Target, an ABM domain-containing protein: MIHVIATIELHAGQRDAFLGEFRKIVAPVLAEPGCLEYGPTLDTVTDIGAQLPARADVVTIVEKWESVEHLKQHLVAPHMEAYRPKVKDMVVKTTLVILDPA

Starting binder, a nanobody: QVQLVESGGGLVQAGGSLRLSCAVSGRTLSIQLSGWFRQAPGKEREFVAGINSSGSKTYVADSAKGRFTISRDNAKNSVYLQMDSLKPEDTALYYCAADQWGLLFVAEKEKYWDYWGQGTQVTVSS

Predicted complex (target, then binder):
């Protein structure tokens, strides 16, 4: 089991359009072999002092997969291939962190 | 967008060397993977080499292993293909390509590359 945190930085004003496209793939991704968790999140504002400032143009995808091999099959799944052209001009940068439980 | 401009092509004798350069401009922070493809006359475009944005991971096609080296200089936003021990079979139009998704494990499939240059001709004479 692995955790995946995808940080997606978006062009200003593009977050709602991005989420509209992203939500279309959530159900297909959750149906993939080895998908344990998959969903978009937004920074929430709190009074917890350790929290970094909330980022208005960032969507964080929180994921859990059975293995790196399942993650690789996900990255080339047909619905992912269809999704990327629709969002490529909205995205400034994607950073992926892939983690083992400690 | 992203613009890719290749240079360094030309005519070289078999056994010679060339260094191709790809100048990358525009939204360069969005690029996760850079690479080279080539297309010989009458053939499909084929992958040559790829490199991730940090330069820490590279992949070279079997036909080019031991002869071609991909590298990058992030200060100059440039990607290079050093081609040594050139053969007439290396004659092709060489394309720089870039990808914003970083899928190095499927880099040989051109459908995963978002941006393409116009190409630079390499001709290897016997």
């Amino acid at each position: 089991m692995i955790h995946v945190i995808a940080t997606i930085e978006l062009h200003a004003g593009q977050r709602d359009a991005f989420l509209g496209e992203f939500r279309k793939i959530v159900a297909p991704v959750l149906a993939e072999p080895g998908c344990l968790e998959y969903g978009p999140t937004l920074d929430t504002v709190t009074d917890i002092g350790a929290q970094l400032p909330a980022r208005a143009d960032v969507v964080t995808i929180v994921e859990k997969w059975e293995s790196v091999e399942h993650l690789k099959q996900h990255l080339v799944a047909p619905h992912m291939e269809a999704y990327r052209p629709k969002v490529k001009d909205m995205v400034v940068k994607t950073t992926l962190v892939i983690l083992d439980p400690a | 967008q992203v613009q890719l401009v290749e240079s360094g092509g030309g005519l070289v004798q078999a056994g010679g060397s060339l260094r191709l350069s790809c100048a990358v401009s525009g939204r360069t922070l969005s690029i996760q993977l850079s690479g080279w493809f080539r297309q010989a006359p009458g053939k499909e475009r084929e992958f040559v080499a790829g490199i991730n944005s940090s330069g820490s991971k590279t992949y070279v096609a079997d036909s080019a292993k031991g002869r071609f080296t991909i590298s990058r200089d992030n200060a100059k936003n440039s990607v290079y293909l050093q081609m040594d021990s050139l053969k007439p079979e290396d004659t092709a139009l060489y394309y720089c390509a870039a990808d914003q998704w970083g899928l190095l494990f499927v880099a040989e499939k051109e459908k995963y590359w978002d941006y393409w240059g116009q190409g630079t001709q390499v001709t290897v004479s016997s």

The target site has a helical part (Lys72, Leu75, Val76, Glu81, Arg84, Val87, Lys88), a strand (Val92, Lys93, Thr94) and the loop residues His11 and Val91. At the start, the binder's CDR3 loop covers the helical part, while CDR1 reaches target His11 and Thr94. Numbering is sequential along each chain, not an antibody scheme.

Every structure and binding outcome here is computed, and none is measured. Each variant is made from the best design so far, called the template, and compared with it. All mutations are in the binder.

## Variant 1

Q: What does Gln32→Asn in CDR1 do?

A: It is predicted to improve binding and becomes the template. Asn32 keeps the hydrogen bond to the backbone of target Thr94, and binder Ser30 gains a backbone-to-backbone hydrogen bond with target Val92. The shorter amide may let CDR1 lie closer to the strand.

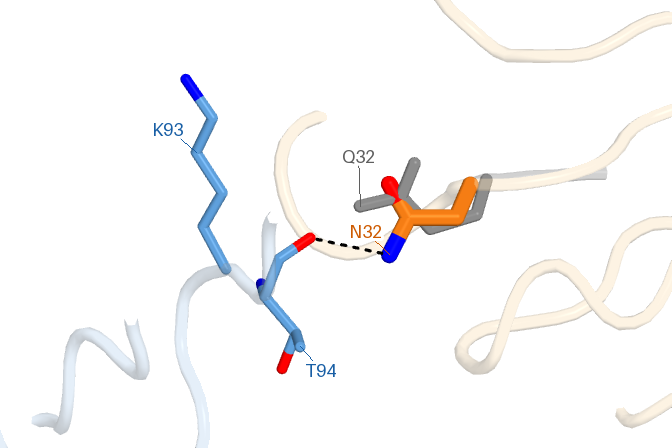
Gln32→Asn, with the old side chain in gray, the new in orange, and target Lys93 and Thr94 in blue. Only one of the repeated predictions is pictured each time, with dashes for its possible hydrogen bonds; the discussion ignores those that don't recur across predictions.

## Variant 2

Q: What follows from Ser30→Gln in CDR1 with Asp114→Gln in CDR3?

A: Predicted affinity rises sharply, and both mutations are carried forward. Gln30 keeps the backbone bond to target Val92, and its longer side chain now rests against Lys93. Binder position 114 only grazes target Lys88, before and after. The added packing is a plausible cause, but neither mutation is tested alone.

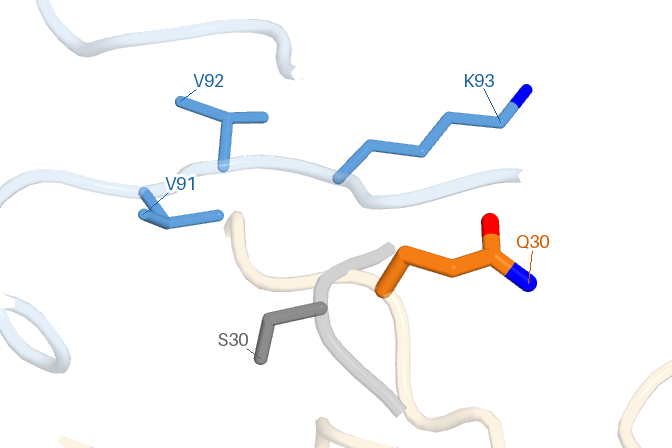
Ser30→Gln beside target Val91, Val92 and Lys93.

## Variant 3

Q: How do Leu103→Tyr, Phe105→Trp and Lys111→Leu fare together in CDR3?

A: Computed binding goes down steeply, and no reliable complex emerges. In the template, Leu103 touches target Leu75, Phe105 covers Lys72, Leu75 and Val76, and Lys111 forms a salt bridge with Glu81. Larger side chains may crowd this patch, and leucine cannot pair with a charge.

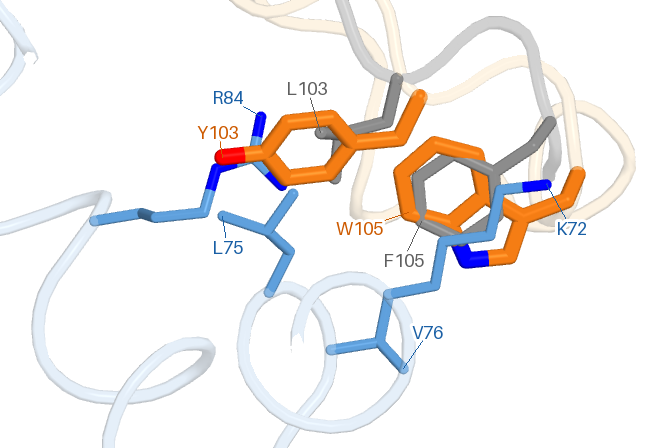
Phe105→Trp and Leu103→Tyr near target Lys72, Leu75, Val76 and Arg84.

## Variant 4

Q: What happens with Leu29→Phe in CDR1?

A: This variant is expected to be a much weaker binder. The ring lies against target Val92 as leucine does, but binder Gln30 loses its backbone bond to that residue. The extra bulk may push the loop off the strand.

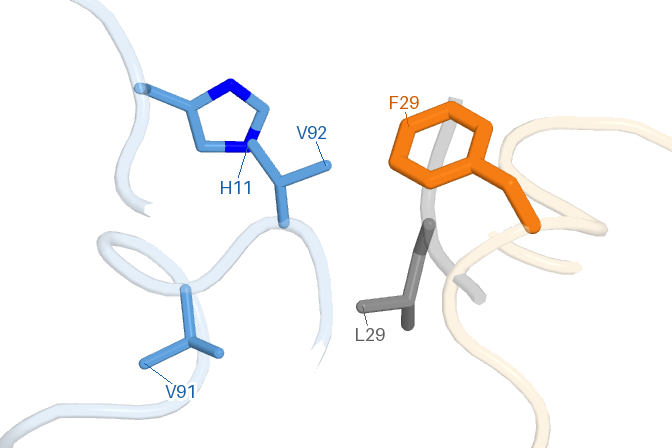
Leu29→Phe with target His11, Val91 and Val92.

## Variant 5

Q: What if CDR3 takes Gln100→Leu, Trp101→Leu and Tyr112→Leu?

A: The set is predicted to impair binding severely, leaving the binder's placement uncertain. In the template, Gln100 hydrogen-bonds to the backbone of target Lys88, Trp101 spans Arg84, Val87, Lys88 and Val91, and Tyr112 bonds to Glu81. Leucine offers neither polar groups nor a broad ring, which may explain the loss.

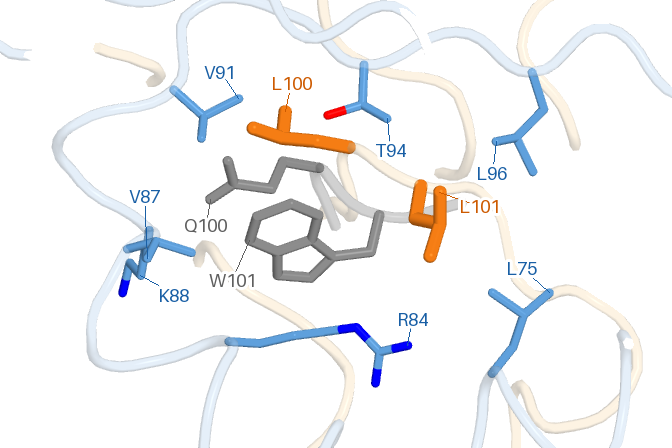
Trp101→Leu and Gln100→Leu among target residues including Arg84, Val87, Lys88 and Val91.

## Variant 6

Q: How does the pair Leu103→Phe and Tyr112→Phe compare with the template?

A: Predicted affinity falls a long way, and the new contacts cannot be read with confidence. Phe112 lacks the hydroxyl that bonds to target Glu81, while Phe103 adds bulk where leucine meets target Leu75. Either could be responsible.

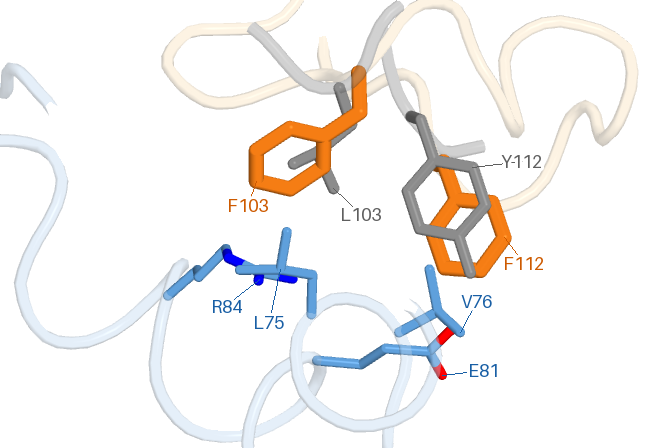
Tyr112→Phe and Leu103→Phe with target Leu75, Val76, Glu81 and Arg84.

## Variant 7

Q: What is the effect of Phe105→Asp alone?

A: It is predicted to destabilize the complex greatly, with no dependable binding arrangement. A short, charged side chain probably cannot replace a ring over nonpolar target Leu75 and Val76, even with positive Lys72 nearby.

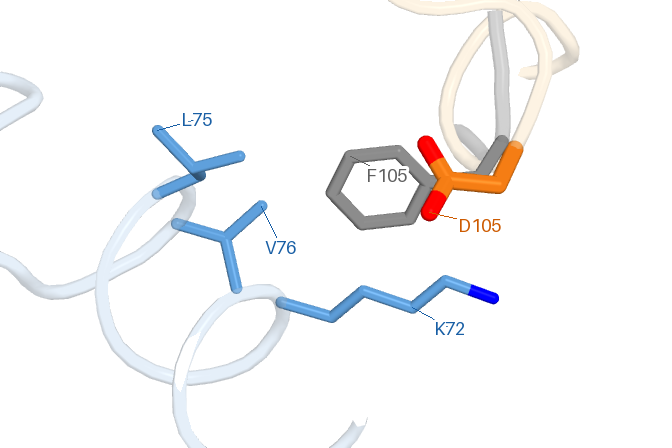
Phe105→Asp, laid onto the template's pose, with target Lys72, Leu75 and Val76.

## Variant 8

Q: What comes of combining Asn32→Gln, Gln100→Trp and Tyr112→Trp?

A: Computed binding goes down. Gln32 still bonds to target Thr94. The new tryptophans spread over more of the helical surface but give up hydrogen bonds to target Lys88 and Glu81, and binder Trp101 loses contact with Val87 and Lys88, perhaps displaced by Trp100. Binder Gln30 gains bonds to the backbones of target Lys88 and Val91, and binder Asp99 a salt bridge with Arg84, apparently without compensating.

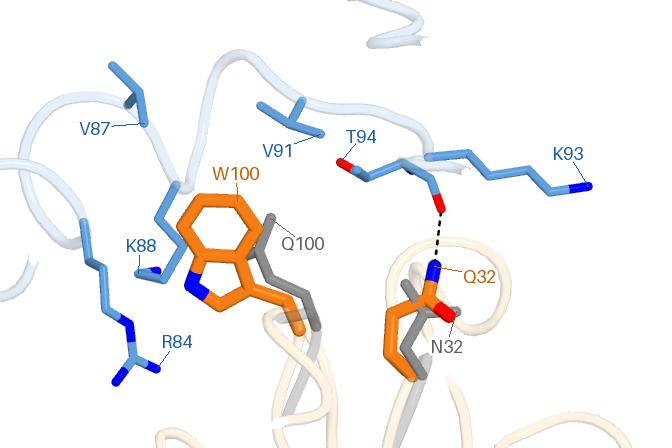
Gln100→Trp and Asn32→Gln with target residues including Arg84, Val87, Lys88 and Thr94.

## Variant 9

Q: Where do Leu29→Ser in CDR1 and Glu110→Pro and Tyr112→Phe in CDR3 lead?

A: A far weaker binder is expected. Ser29 only brushes target Val92 and Lys93, giving up leucine's packing. Phe112 stays against target Val76 and Glu81 but loses the hydrogen bond. Position 110 makes no lasting contact either way, though proline could alter the loop's shape.

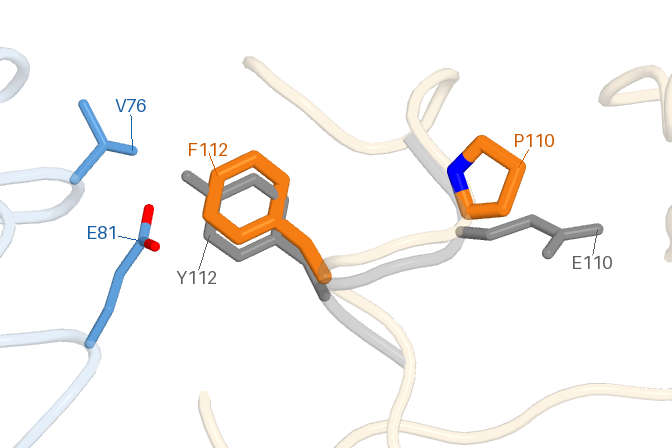
Tyr112→Phe and Glu110→Pro, shown with target Val76 and Glu81.

## Variant 10

Q: What does Phe105→Trp do on its own?

A: Predicted affinity falls sharply. Tryptophan meets the same target residues as phenylalanine, Lys72, Leu75 and Val76, so the contacts do not explain the drop. The larger ring may simply fit less well.

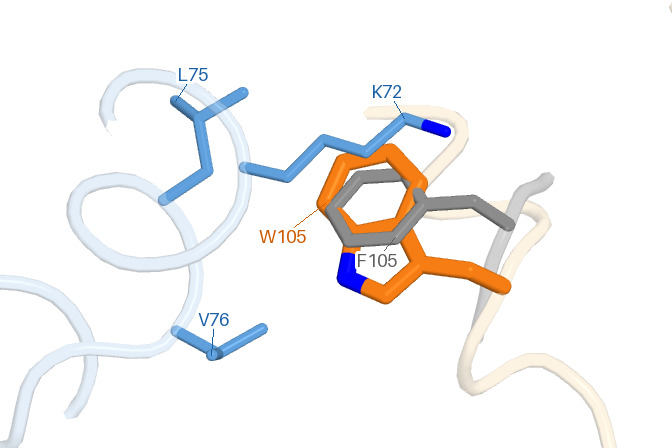
Phe105→Trp against target Lys72, Leu75 and Val76.

## Variant 11

Q: How does the binder respond to Asn32→Tyr with Tyr112→Thr?

A: The pair is predicted to impair binding heavily, and no trustworthy pose results. Tyrosine may be too large where Asn32 bonds to target Thr94, and threonine is probably too short to reach across target Val76 and Glu81.

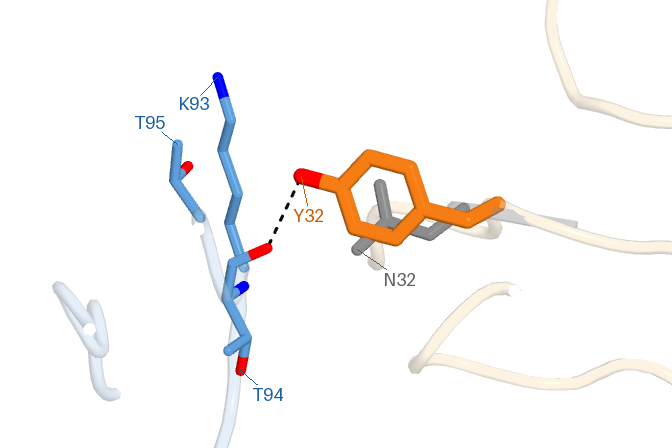
Asn32→Tyr beside target Lys93, Thr94 and Thr95.

## Variant 12

Q: What about Gln30→Asp in CDR1?

A: Computed binding goes down by a wide margin. Asp30 touches target Val92 but loses both the backbone bond to it and the packing against Lys93. An acid beside a lysine looks attractive, yet no salt bridge appears, perhaps because aspartate is too short.

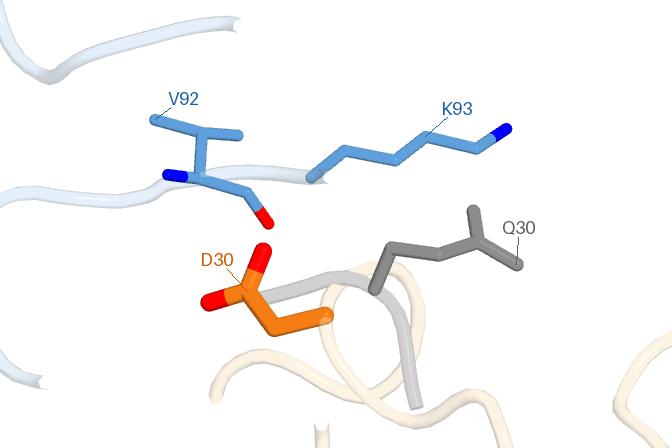
Gln30→Asp with target Val92 and Lys93.

## Variant 13

Q: What results from Leu29→Val in CDR1, Ser54→Asp in CDR2 and Glu108→Tyr in CDR3?

A: This variant is expected to be a stronger binder, and all three mutations enter the template. Val29 keeps the packing against target Val92, and binder Thr28 gains a hydrogen bond from its backbone to target His11. Positions 54 and 108 have no consistent target contact before or after. Valine favors extended backbones and may settle CDR1, but its share is not isolated.

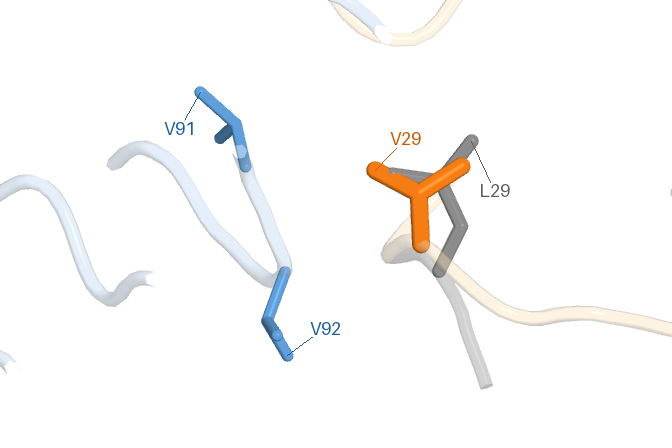
Leu29→Val next to target Val91 and Val92.

## Variant 14

Q: What do Val29→Ser and Gln30→Ser do together?

A: They are predicted to destabilize the complex markedly. Both serines merely skim the target strand, so packing against Val92 and Lys93 fades and the backbone bond to Val92 goes. Binder Arg27 takes over from Thr28 in bonding to target His11. Serine seems too small to hold this stretch in place.

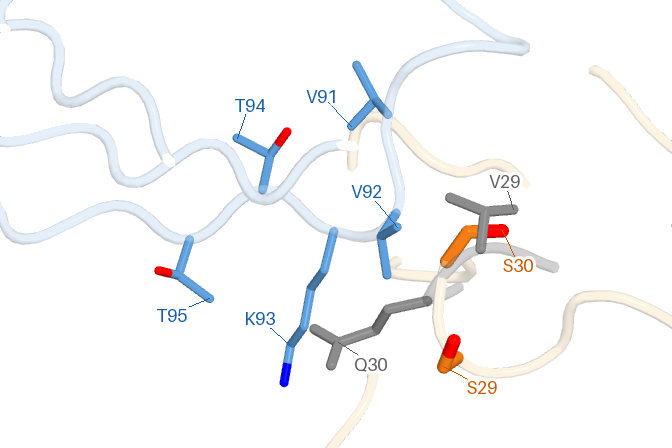
Gln30→Ser and Val29→Ser along target Val91 to Thr95.

## Variant 15

Q: How do Val29→Met, Gln30→Lys and Lys111→His turn out?

A: Predicted affinity falls. Met29 and Lys30 preserve the strand contacts, but Lys30 puts a positive charge near target Lys93. His111 hardly reaches target Glu81, so the salt bridge is lost. Both electrostatic changes may contribute.

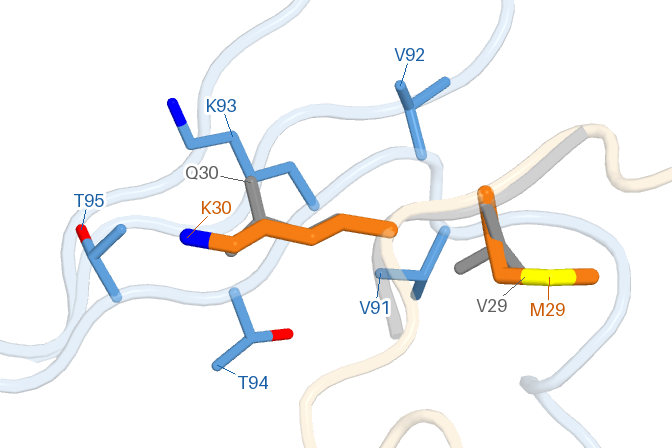
Gln30→Lys and Val29→Met along target Val91 to Thr95.

## Variant 16

Q: What does Phe105→Leu change?

A: It is predicted to impair binding greatly. Leu105 keeps no steady hold on target Lys72, Leu75 or Val76, although binder Leu103 picks up contact with Arg84. Being nonpolar seems insufficient here without the ring's reach and flat face.

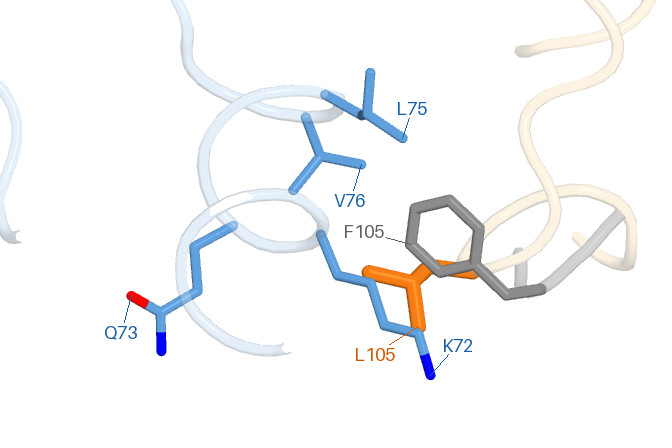
Phe105→Leu with target Lys72, Gln73, Leu75 and Val76.

## Variant 17

Q: What happens when CDR3 carries Leu103→Thr, Tyr112→Trp and Gln114→Leu?

A: Computed binding drops steeply, and the binder cannot be placed reliably. Threonine offers target Leu75 less nonpolar surface, and tryptophan lacks the hydroxyl that bonds to Glu81. Binder Gln114 has only marginal contact with target Lys88 to lose, but the effects cannot be separated.

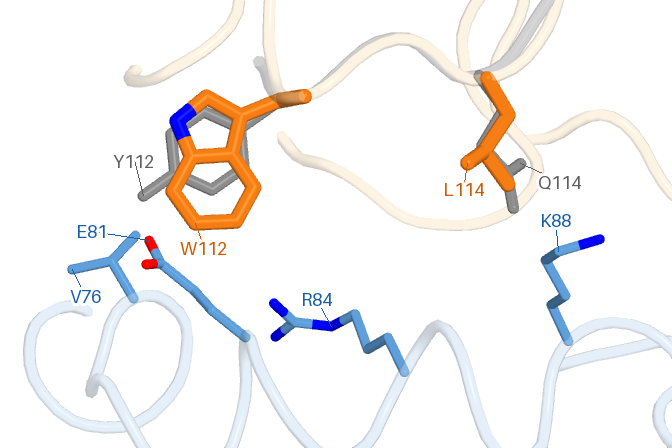
Tyr112→Trp and Gln114→Leu, laid onto the template's pose, with target Val76, Glu81, Arg84 and Lys88.

## Variant 18

Q: How do Thr28→Ser, Gln100→Ser and Leu103→Ile compare with the template?

A: The result is expected to be a much weaker binder, with an uncertain pose. Thr28 bonds to target His11 through its backbone, which serine could also do. Likelier causes are the shorter reach of Ser100 toward target Lys88 and the different branching of Ile103 beside Leu75.

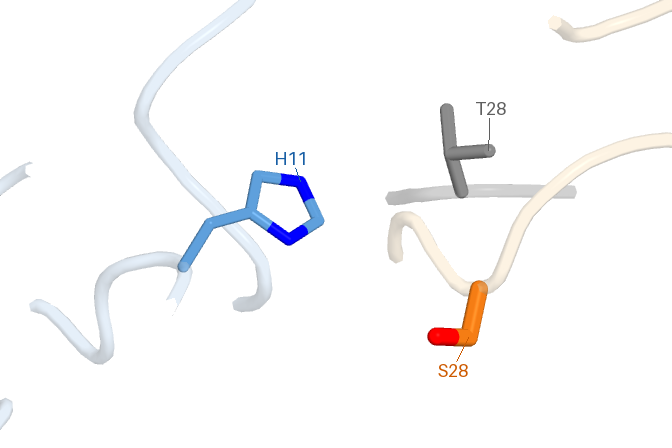
Thr28→Ser near target His11.

## Variant 19

Q: What is the outcome of Gln30→Glu, Phe105→Tyr and Gln114→Met?

A: Predicted affinity falls far, despite new contacts. Glu30 adds a salt bridge with target Lys93, Met114 leans on Arg84 and Lys88, and Tyr105 bonds to the backbone of Lys72 but leaves Leu75. Meanwhile binder Asn32 loses its bond to target Thr94, Gln100 stops packing against Lys88, and Trp101 trades Val87 for Thr94. The gains seem to come at the expense of the existing fit.

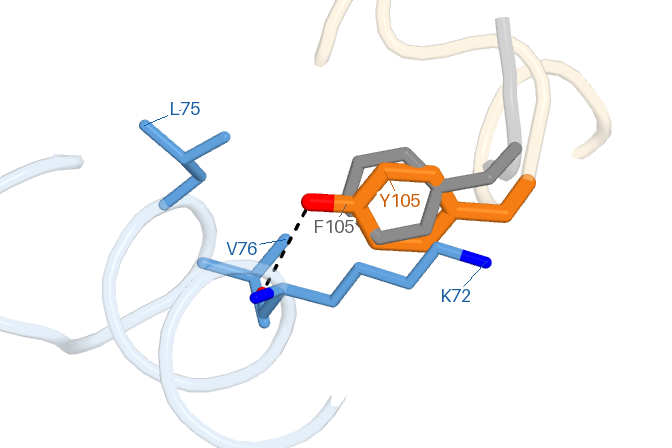
Phe105→Tyr with target Lys72, Leu75 and Val76.

## What the target wants

The best design overall is variant 13, predicted to bind far more strongly than the start. It carries Leu29→Val, Ser30→Gln, Gln32→Asn, Ser54→Asp, Glu108→Tyr and Asp114→Gln.

Final sequence: QVQLVESGGGLVQAGGSLRLSCAVSGRTVQINLSGWFRQAPGKEREFVAGINSDGSKTYVADSAKGRFTISRDNAKNSVYLQMDSLKPEDTALYYCAADQWGLLFVAYKEKYWQYWGQGTQVTVSS

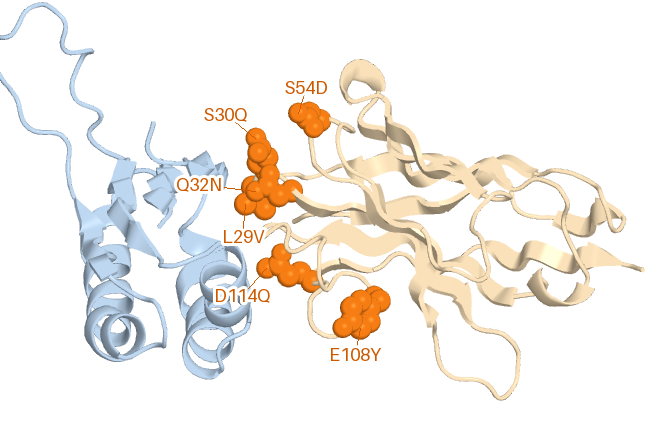
The final complex, with the target in pale blue, the binder in pale orange, and side chains that differ from the start as orange spheres.

The predictions favor a CDR1 that lies closely along the target strand. That means a modest aliphatic side chain at 29 against target Val92, glutamine at 30 resting on Lys93 with its backbone bonded to Val92, and asparagine at 32 bonded to Thr94.

In CDR3 they favor phenylalanine at 105 over target Lys72, Leu75 and Val76, where aspartate, tryptophan and leucine each sharply lower computed binding. They also favor keeping binder Gln100 and Trp101 around target Lys88, Leu103 on Leu75, and the charge of Lys111 and hydroxyl of Tyr112 directed at Glu81, although these positions are only changed in combination.

The predictions argue against a bulky ring or serine at 29, aspartate at 30, and new contacts gained by sacrificing established hydrogen bonds.